# A nanobody against a Sphingopyxis reductase C-terminal domain-containing protein

Target sequence: MLNGANANARTAMAGISSGANELSLRGDPATGAFSVFCFRDRRLLAVESVNRPQDQRAARKLILTQGLTPDQARDEDADLRAITAVRQECIGA

Starting nanobody (both chains are numbered sequentially): QVQLQESGGGLVQAGGSLRLSCAASGTLAKVNLMGWYRQAPGKERELVASIFNGGSTKYADSVKGRFTISRDNAKNTVYLQMNSLKPEDTAVYYCAVLNIFSLRGLPPYLYWGQGTQVTVSS

Co-folded model of the target and the binder:
């Protein structure tokens, strides 16, 4: 039985989470590596991450391009980089 | 600074139901996540279900449709209603609370309960 604290977590934030009305958890807090994707009316506003720099890199592009759904954000099998690559091409028209 | 008090575990026959409860005392962040993990003998601890204070949920695939997580924010208490229990649900179930802080806040902190045994006999 383990009761304890993870005092060494590193946090990062993309976007501004005020106004969010739906949150999606990606990753597993027990591992010390996770992100919270903050949506308002299914539009991505912000991503708060702990020890997941890859999520932060993808999140900045996803906030700009939109198209990530709350279900995709919580689905760890979804490839966020692939989603950002497709969205970038569409915007660049 | 958060203490967790679990209840509701026990022995039940397959197909039965149990309801786990976990009350959190102490200071919870404005945005927080409460949830349940489980660990069966010889296996790694796995997330079973979680719920943000705003109501958004996540479930492990193995429990979708059978387990329901809910919370009472006034009491800072999370519940796990476990229906249609199977022997493979046998595990120690741990309550967990995660305080989530903004960019200017303290690092997130994960608090654990002591665990409650759930045993499902065939």
């Amino acid at each position: 039985m383990l009761n304890g604290a993870n005092a060494n977590a590193r946090t990062a934030m993309a976007g501004i989470s005020s106004g969010a009305n739906e949150l999606s958890l990606r990753g597993d807090p027990a591992t010390g590596a996770f992100s919270v994707f903050c949506f308002r009316d299914r539009r991505l506003l912000a991503v708060e991450s702990v020890n997941r720099p890859q999520d932060q890199r993808a999140a900045r592009k996803l906030i700009l391009t939109q198209g990530l759904t709350p279900d995709q954000a919580r689905d760890e099998d979804a490839d966020l980089r692939a989603i950002t690559a497709v969205r970038q091409e569409c915007i660049g028209a | 600074q958060v203490q967790l008090q679990e209840s509701g575990g026990g022995l039940v026959q397959a197909g039965g139901s149990l309801r786990l409860s976990c009350a959190a005392s102490g200071t919870l962040a404005k945005v927080n996540l409460m949830g349940w993990y489980r660990q069966a003998p010889g296996k790694e601890r796995e997330l079973v279900a979680s719920i943000f204070n705003g109501g958004s949920t996540k479930y492990a695939d193995s429990v979708k449709g059978r387990f329901t997580i809910s919370r009472d924010n006034a009491k800072n208490t999370v519940y796990l209603q476990m229906n249609s229990l199977k022997p493979e649900d046998t595990a120690v179930y741990y309550c967990a609370v995660l305080n989530i802080f903004s960019l200017r806040g303290l690092p997130p902190y994960l608090y654990w309960g002591q665990g409650t045994q759930v045993t499902v006999s065939s």

Every structure and binding outcome described here is a computational prediction, not a measurement.

## CDR2 and CDR3 along the target's strands and N-terminal end

The starting nanobody is the initial baseline. When Ser56 to Trp and Tyr109 to Lys are introduced into it, predicted binding declines. In the baseline, Ser56 in CDR2 hydrogen-bonds to the backbone of target Leu23, and Tyr109 in CDR3 rests against target Gly4 and Ala5. The variant has no reliable modelled position on the target, so we cannot tell which mutation is responsible.

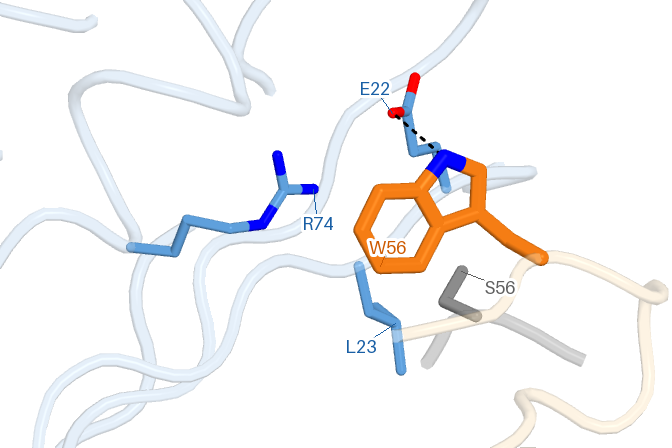
Ser56 to Trp near target Glu22, Leu23 and Arg74, with the old side chain gray, the new one orange and target residues blue. Only one of the repeated predictions is pictured each time, with dashes for its possible hydrogen bonds; the text counts only contacts that most of the models share.

With Ser56 to Ile and Ser102 to Ala, computed binding is greatly weakened. Both mutations remove a hydroxyl, one where the binder hydrogen-bonds to target Leu23, the other where CDR3 grazes target Glu48. Losing polar groups may matter, but the complex is too uncertain to confirm this.

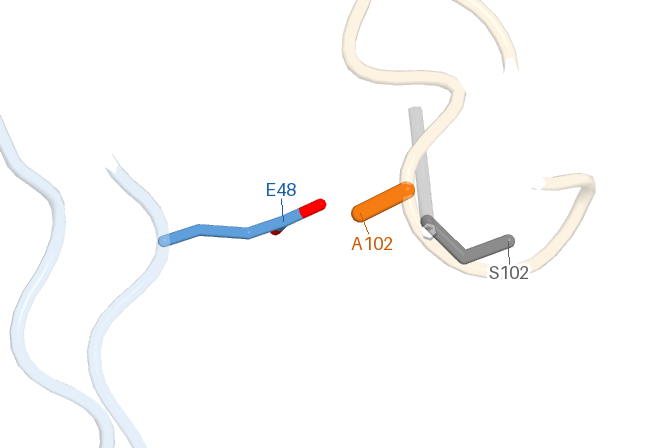
Ser102 to Ala beside target Glu48, with the variant overlaid on the baseline pose.

On this prediction, Phe52 to Leu with Tyr109 to Ser would make binding weaker. Phe52 in CDR2 spreads across target Leu23, Ser24, Leu25 and Val36, whereas leucine reaches only Leu23. Ser109 keeps target Gly4 but loses Ala5, and binder Lys58 no longer lies against target Leu25. New contacts, from binder Val31 to target Leu23 and from binder Leu110 and Tyr111 to target Gly4, apparently do not make up for the smaller side chains.

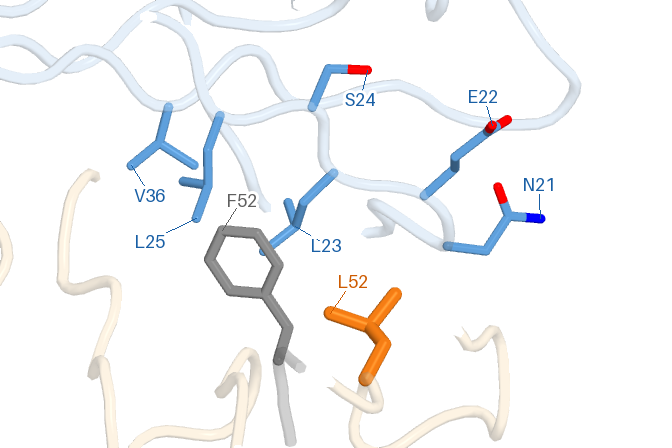
Phe52 to Leu near target Leu23, Ser24, Leu25 and Val36.

When Phe52 to Ile and Tyr109 to Trp enter the baseline, modelled binding falls. Isoleucine is hydrophobic but lacks the flat ring that covers the target's Leu23 to Leu25 strand, while tryptophan adds bulk by target Gly4 and Ala5. Either could be at fault, since no dependable binding arrangement emerges.

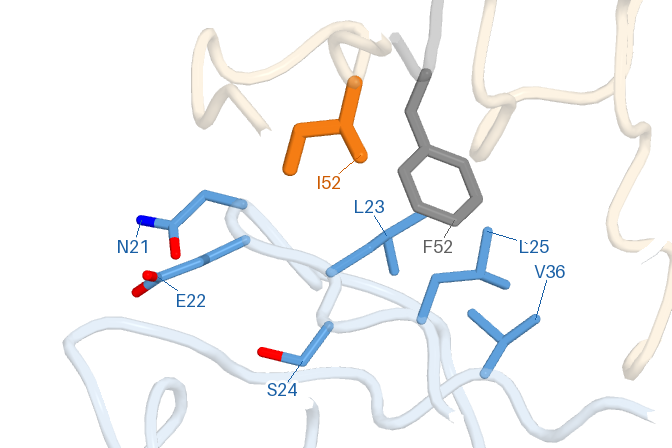
Phe52 to Ile near target Leu23, Ser24, Leu25 and Val36.

With Ile100 to Ser and Tyr109 to Trp, predicted binding is much reduced, and the variant cannot be placed with confidence. Ile100 only brushes target Val36 and Glu48, so its direct contacts explain little. It might instead help hold CDR3 in shape.

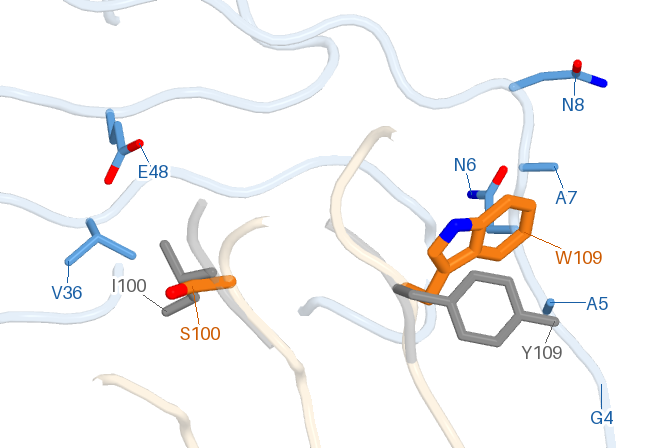
Tyr109 to Trp and Ile100 to Ser, overlaid on the baseline pose, with target Gly4, Ala5, Val36 and Glu48.

Leu98 to Pro together with Tyr109 to Phe is expected to make binding far weaker. Leu98, at the base of CDR3, makes hydrophobic contact with target Pro29 and Phe34. Proline shortens that reach and removes a backbone hydrogen-bond donor, while phenylalanine at 109 removes only a hydroxyl. Proline is the likelier culprit, though the variant's placement is unresolved.

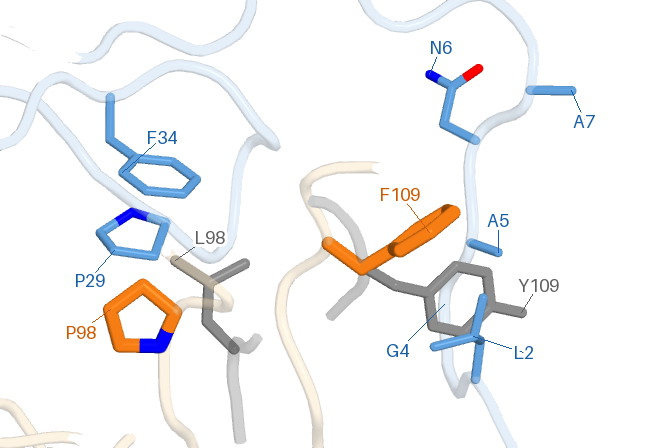
Tyr109 to Phe and Leu98 to Pro, with target Gly4, Ala5, Pro29 and Phe34.

When Ser56 to Tyr and Phe101 to Tyr are introduced, computed binding declines. A large ring replaces the serine that bonds to target Leu23, and a hydroxyl is added to a CDR3 residue with only marginal contact to target Glu48. No trustworthy complex results, and the contacts leave the decline unexplained.

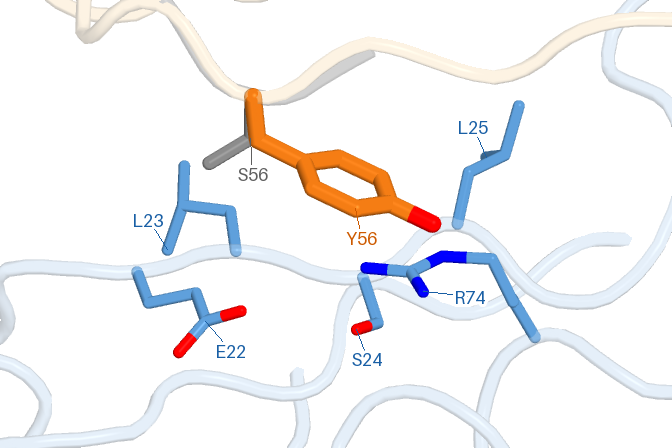
Ser56 to Tyr, overlaid on the baseline pose, near target Leu23, Ser24, Leu25 and Arg74.

## CDR3 at target Phe34 and Val50

With Pro107 to Lys and Pro108 to Tyr, predicted binding is greatly improved, and this variant becomes the baseline. Pro107 just reaches target Thr11, while Lys107 has no persistent target partner. Pro108 touches target Thr11, Phe34 and Val50; Tyr108 gives up Thr11 but keeps the hydrophobic pair, which suits an aromatic ring.

Elsewhere, binder Leu106 gains contact with target Glu48, and binder Lys58 with target Arg74. Binder Asp61 also approaches target Asp77, a potentially repulsive pairing. Replacing consecutive prolines may let CDR3 settle differently, but the gain belongs to the two mutations together.

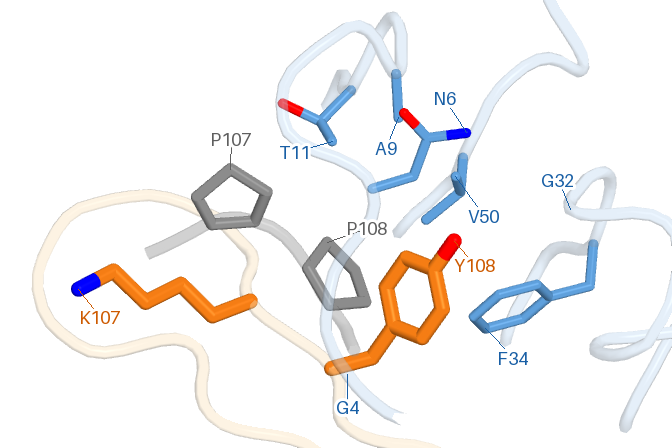
Pro108 to Tyr and Pro107 to Lys, with target Thr11, Phe34 and Val50.

On this prediction, Phe52 to Asp with Ser56 to Ala would make binding much weaker. Aspartate puts a charge where the ring covers target Leu23, Leu25 and Val36, and burying a charge among such side chains is generally costly. Alanine also removes the hydroxyl near the backbone of target Leu23. These explanations remain inferences, as the variant finds no well-defined position.

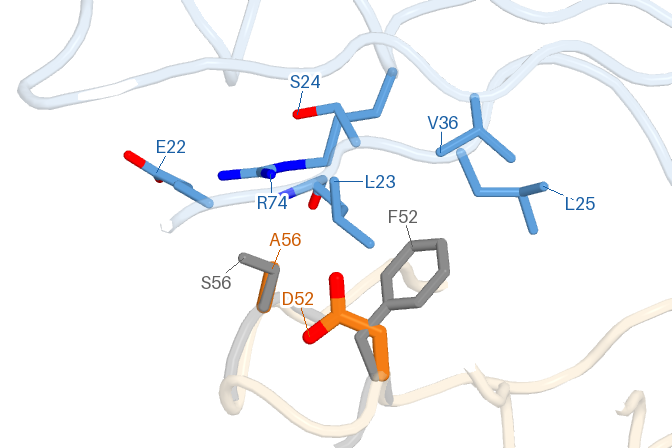
Phe52 to Asp and Ser56 to Ala, overlaid on the baseline pose, with target Leu23, Ser24, Leu25 and Val36.

When Ser50 to Ile and Tyr108 to Leu are introduced, modelled binding drops sharply. Ser50 in CDR2 lies at the fringe of target Leu25, where a branched side chain might crowd the interface. Leucine offers target Phe34 and Val50 less surface than tyrosine does. The predicted complex is too doubtful to separate these effects.

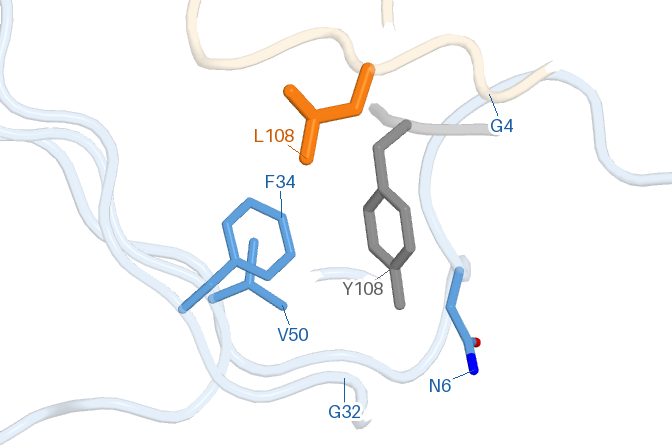
Tyr108 to Leu near target Phe34 and Val50.

## CDR2 between target Leu23 and Arg74

With Phe52 to Val and Lys58 to Trp, computed binding is severely weakened. Of the target residues under Phe52, valine retains only Leu23. Lys58 lies along target Leu25 and Arg74, hydrogen-bonds to the backbone of target Gly27 and forms a salt bridge with target Glu76; tryptophan keeps only the Arg74 contact. Binder Ser56 also loses its bond to target Leu23. CDR2 thus sheds both hydrophobic cover and polar anchoring, which plausibly explains the result.

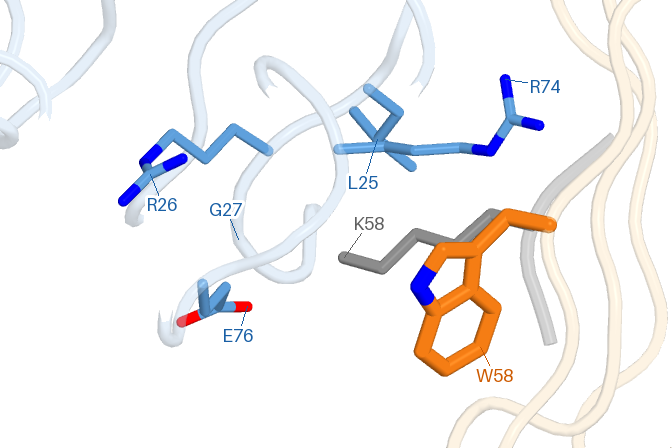
Lys58 to Trp near target Leu25, Gly27, Arg74 and Glu76.

Phe52 to Val with Tyr108 to Met is predicted to make binding far weaker, leaving no convincing bound arrangement. Lys58 is intact this time, but aromatic rings are removed from both the target's Leu23 strand and its Phe34 and Val50 patch. Hydrophobic character alone may be insufficient at one or both sites.

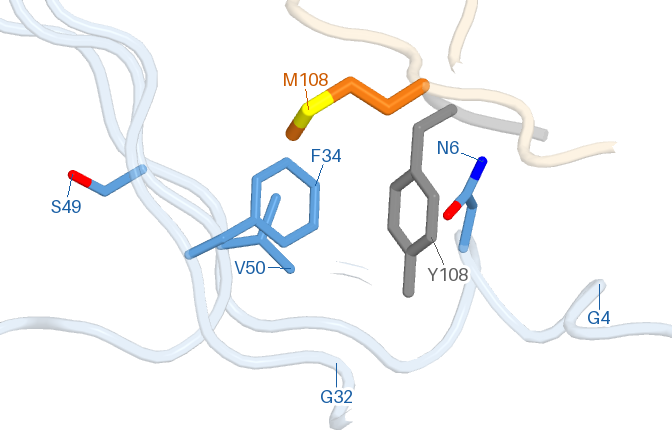
Tyr108 to Met near target Phe34 and Val50.

When Ser56 to Trp and Tyr109 to Lys are introduced into the present baseline, predicted binding improves, and both are carried forward. Trp56 preserves the hydrogen bond to the backbone of target Leu23 and adds contact with target Ser24, Leu25 and Arg74, as a broad ring bearing a hydrogen-bond donor can. Lys109 gives up the tyrosine's contact with target Gly4 and finds no lasting replacement.

Binder Lys58 gains hydrogen bonds to the backbone of target Leu25 and Arg74, and binder Val31 meets target Leu23. In exchange, binder Leu33 draws away from target Leu25, binder Phe52 from target Ser24, and binder Tyr37 loses its bond to the backbone of target Ala30. This same pair lowers predicted binding in the starting nanobody, so its effect depends on Lys107, Tyr108 or both.

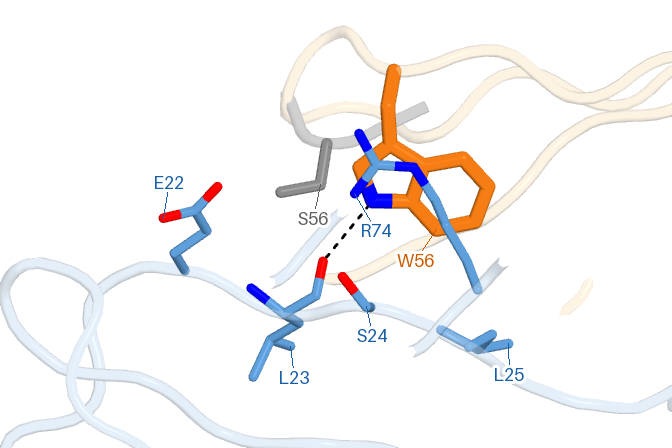
Ser56 to Trp near target Leu23, Ser24, Leu25 and Arg74.

## CDR3 across the target's strands

With Leu103 to Tyr and Tyr108 to Phe, modelled binding is greatly weakened. Leu103 nestles among target Leu23, Val36 and Cys38, and its backbone hydrogen-bonds to target Ser17. Tyrosine may fit this spot poorly, while phenylalanine keeps the ring at 108 but drops the hydroxyl. With no reliable complex, blame cannot be assigned.

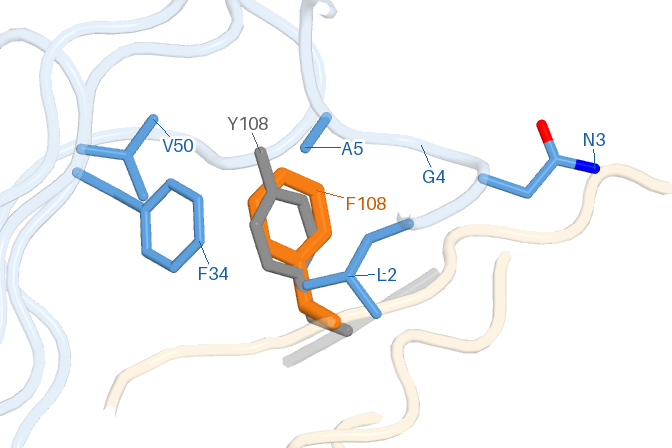
Tyr108 to Phe near target Phe34 and Val50.

On this prediction, Leu103 to Gln with Leu106 to Tyr would make binding much weaker. Leu106 sits against target Phe34, Val36, Glu48 and Val50, with a backbone hydrogen bond to Glu48. Tyrosine could crowd that site, and glutamine brings a polar amide into the hydrophobic surroundings of binder position 103. The variant's position remains undetermined.

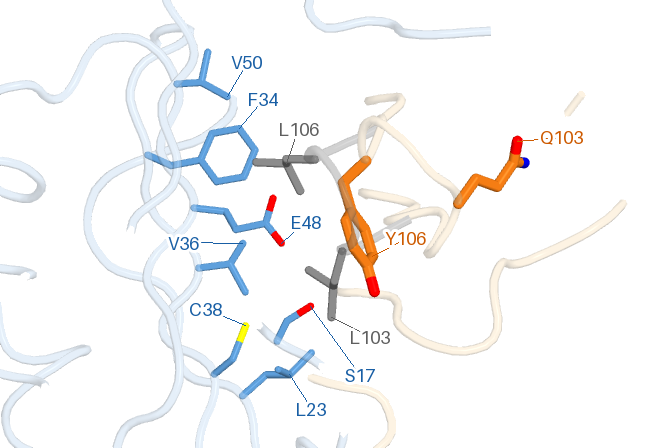
Leu106 to Tyr and Leu103 to Gln, overlaid on the baseline pose, with target Leu23, Phe34, Val36, Cys38, Glu48 and Val50.

When Leu33 to Phe and Tyr108 to Leu are introduced, computed binding declines steeply. Leu33 in CDR1 now only skims target Leu25, whereas phenylalanine engages both Leu25 and target Pro29. However, Leu108 keeps target Phe34 and loses Val50. Binder Trp56 also loses target Leu25, and binder Lys58 its bonds to the backbone of target Leu25 and Arg74. The added ring may displace CDR2, showing how a local gain can accompany a wider loss.

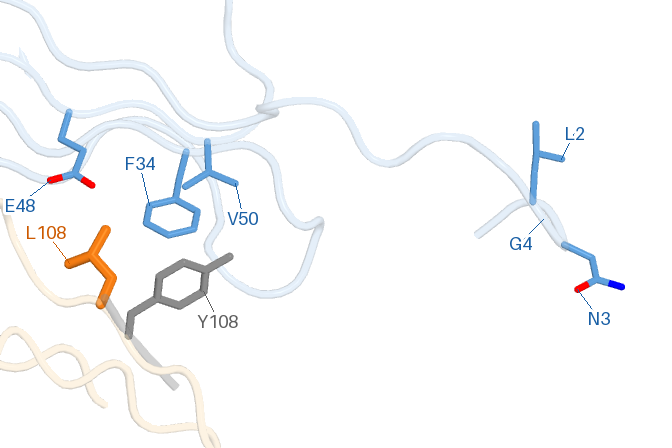
Tyr108 to Leu near target Phe34, Glu48 and Val50.

With Leu106 to Val and Tyr108 to Phe, predicted binding is far poorer, and no credible placement is found. Shorter valine may not span the surface from target Phe34 and Val36 to Glu48 and Val50. The tyrosine hydroxyl could also matter, but it has no identified target partner and is never removed on its own.

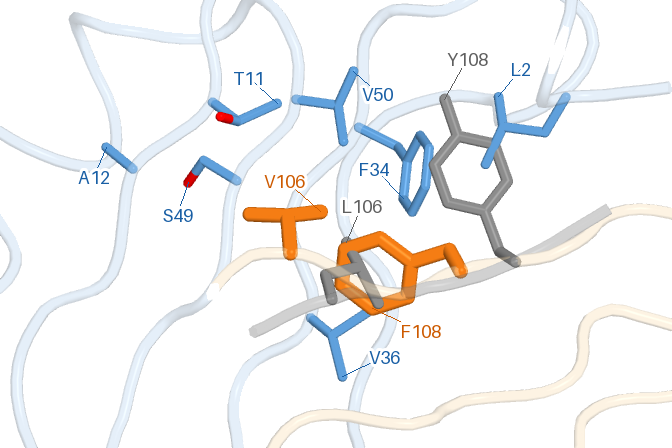
Leu106 to Val and Tyr108 to Phe, with target Phe34, Val36 and Val50.

## The interface as a whole

The best design carries Ser56 to Trp, Pro107 to Lys, Pro108 to Tyr and Tyr109 to Lys. It is predicted to bind far better than the starting nanobody, with a confidently modelled interface.

Final sequence: QVQLQESGGGLVQAGGSLRLSCAASGTLAKVNLMGWYRQAPGKERELVASIFNGGWTKYADSVKGRFTISRDNAKNTVYLQMNSLKPEDTAVYYCAVLNIFSLRGLKYKLYWGQGTQVTVSS

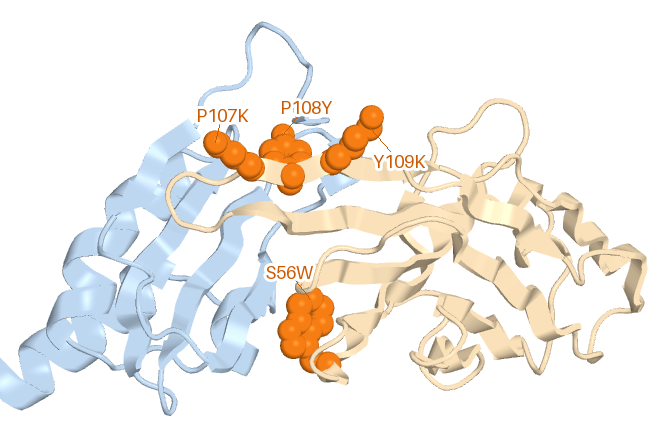
The whole final complex, with the target pale blue, the binder pale orange and side chains that differ from the start as orange spheres.

The predictions favor a binder that covers the hydrophobic face of the target's strands. In CDR3, that means leucine at 103 for target Leu23, Val36 and Cys38, leucine at 106 and tyrosine at 108 for target Phe34 and Val50, and leucine at 98 for target Pro29 and Phe34. Backbone hydrogen bonds from binder Leu103 to target Ser17, and from binder Gly105 and Leu106 to target Glu48, secure the loop. Lysines at 107 and 109 are accommodated without stable target contacts.

In CDR2, the predictions favor phenylalanine at 52 against target Leu23, lysine at 58 to bond with the target backbone, and tryptophan at 56 beside target Leu25 and Arg74, provided the CDR3 mutations accompany it. Binder Tyr37 hydrogen-bonds to target Asp28 and, with binder Leu110 and Trp112, covers target Ala30.

The predictions disfavor variants with smaller or charged residues at 52, proline at 98, tryptophan at 58, or replacements for Leu103, Leu106 and Tyr108. Because every variant changes two residues, these are cautions drawn from pairs, and the effect of each mutation alone remains uncertain.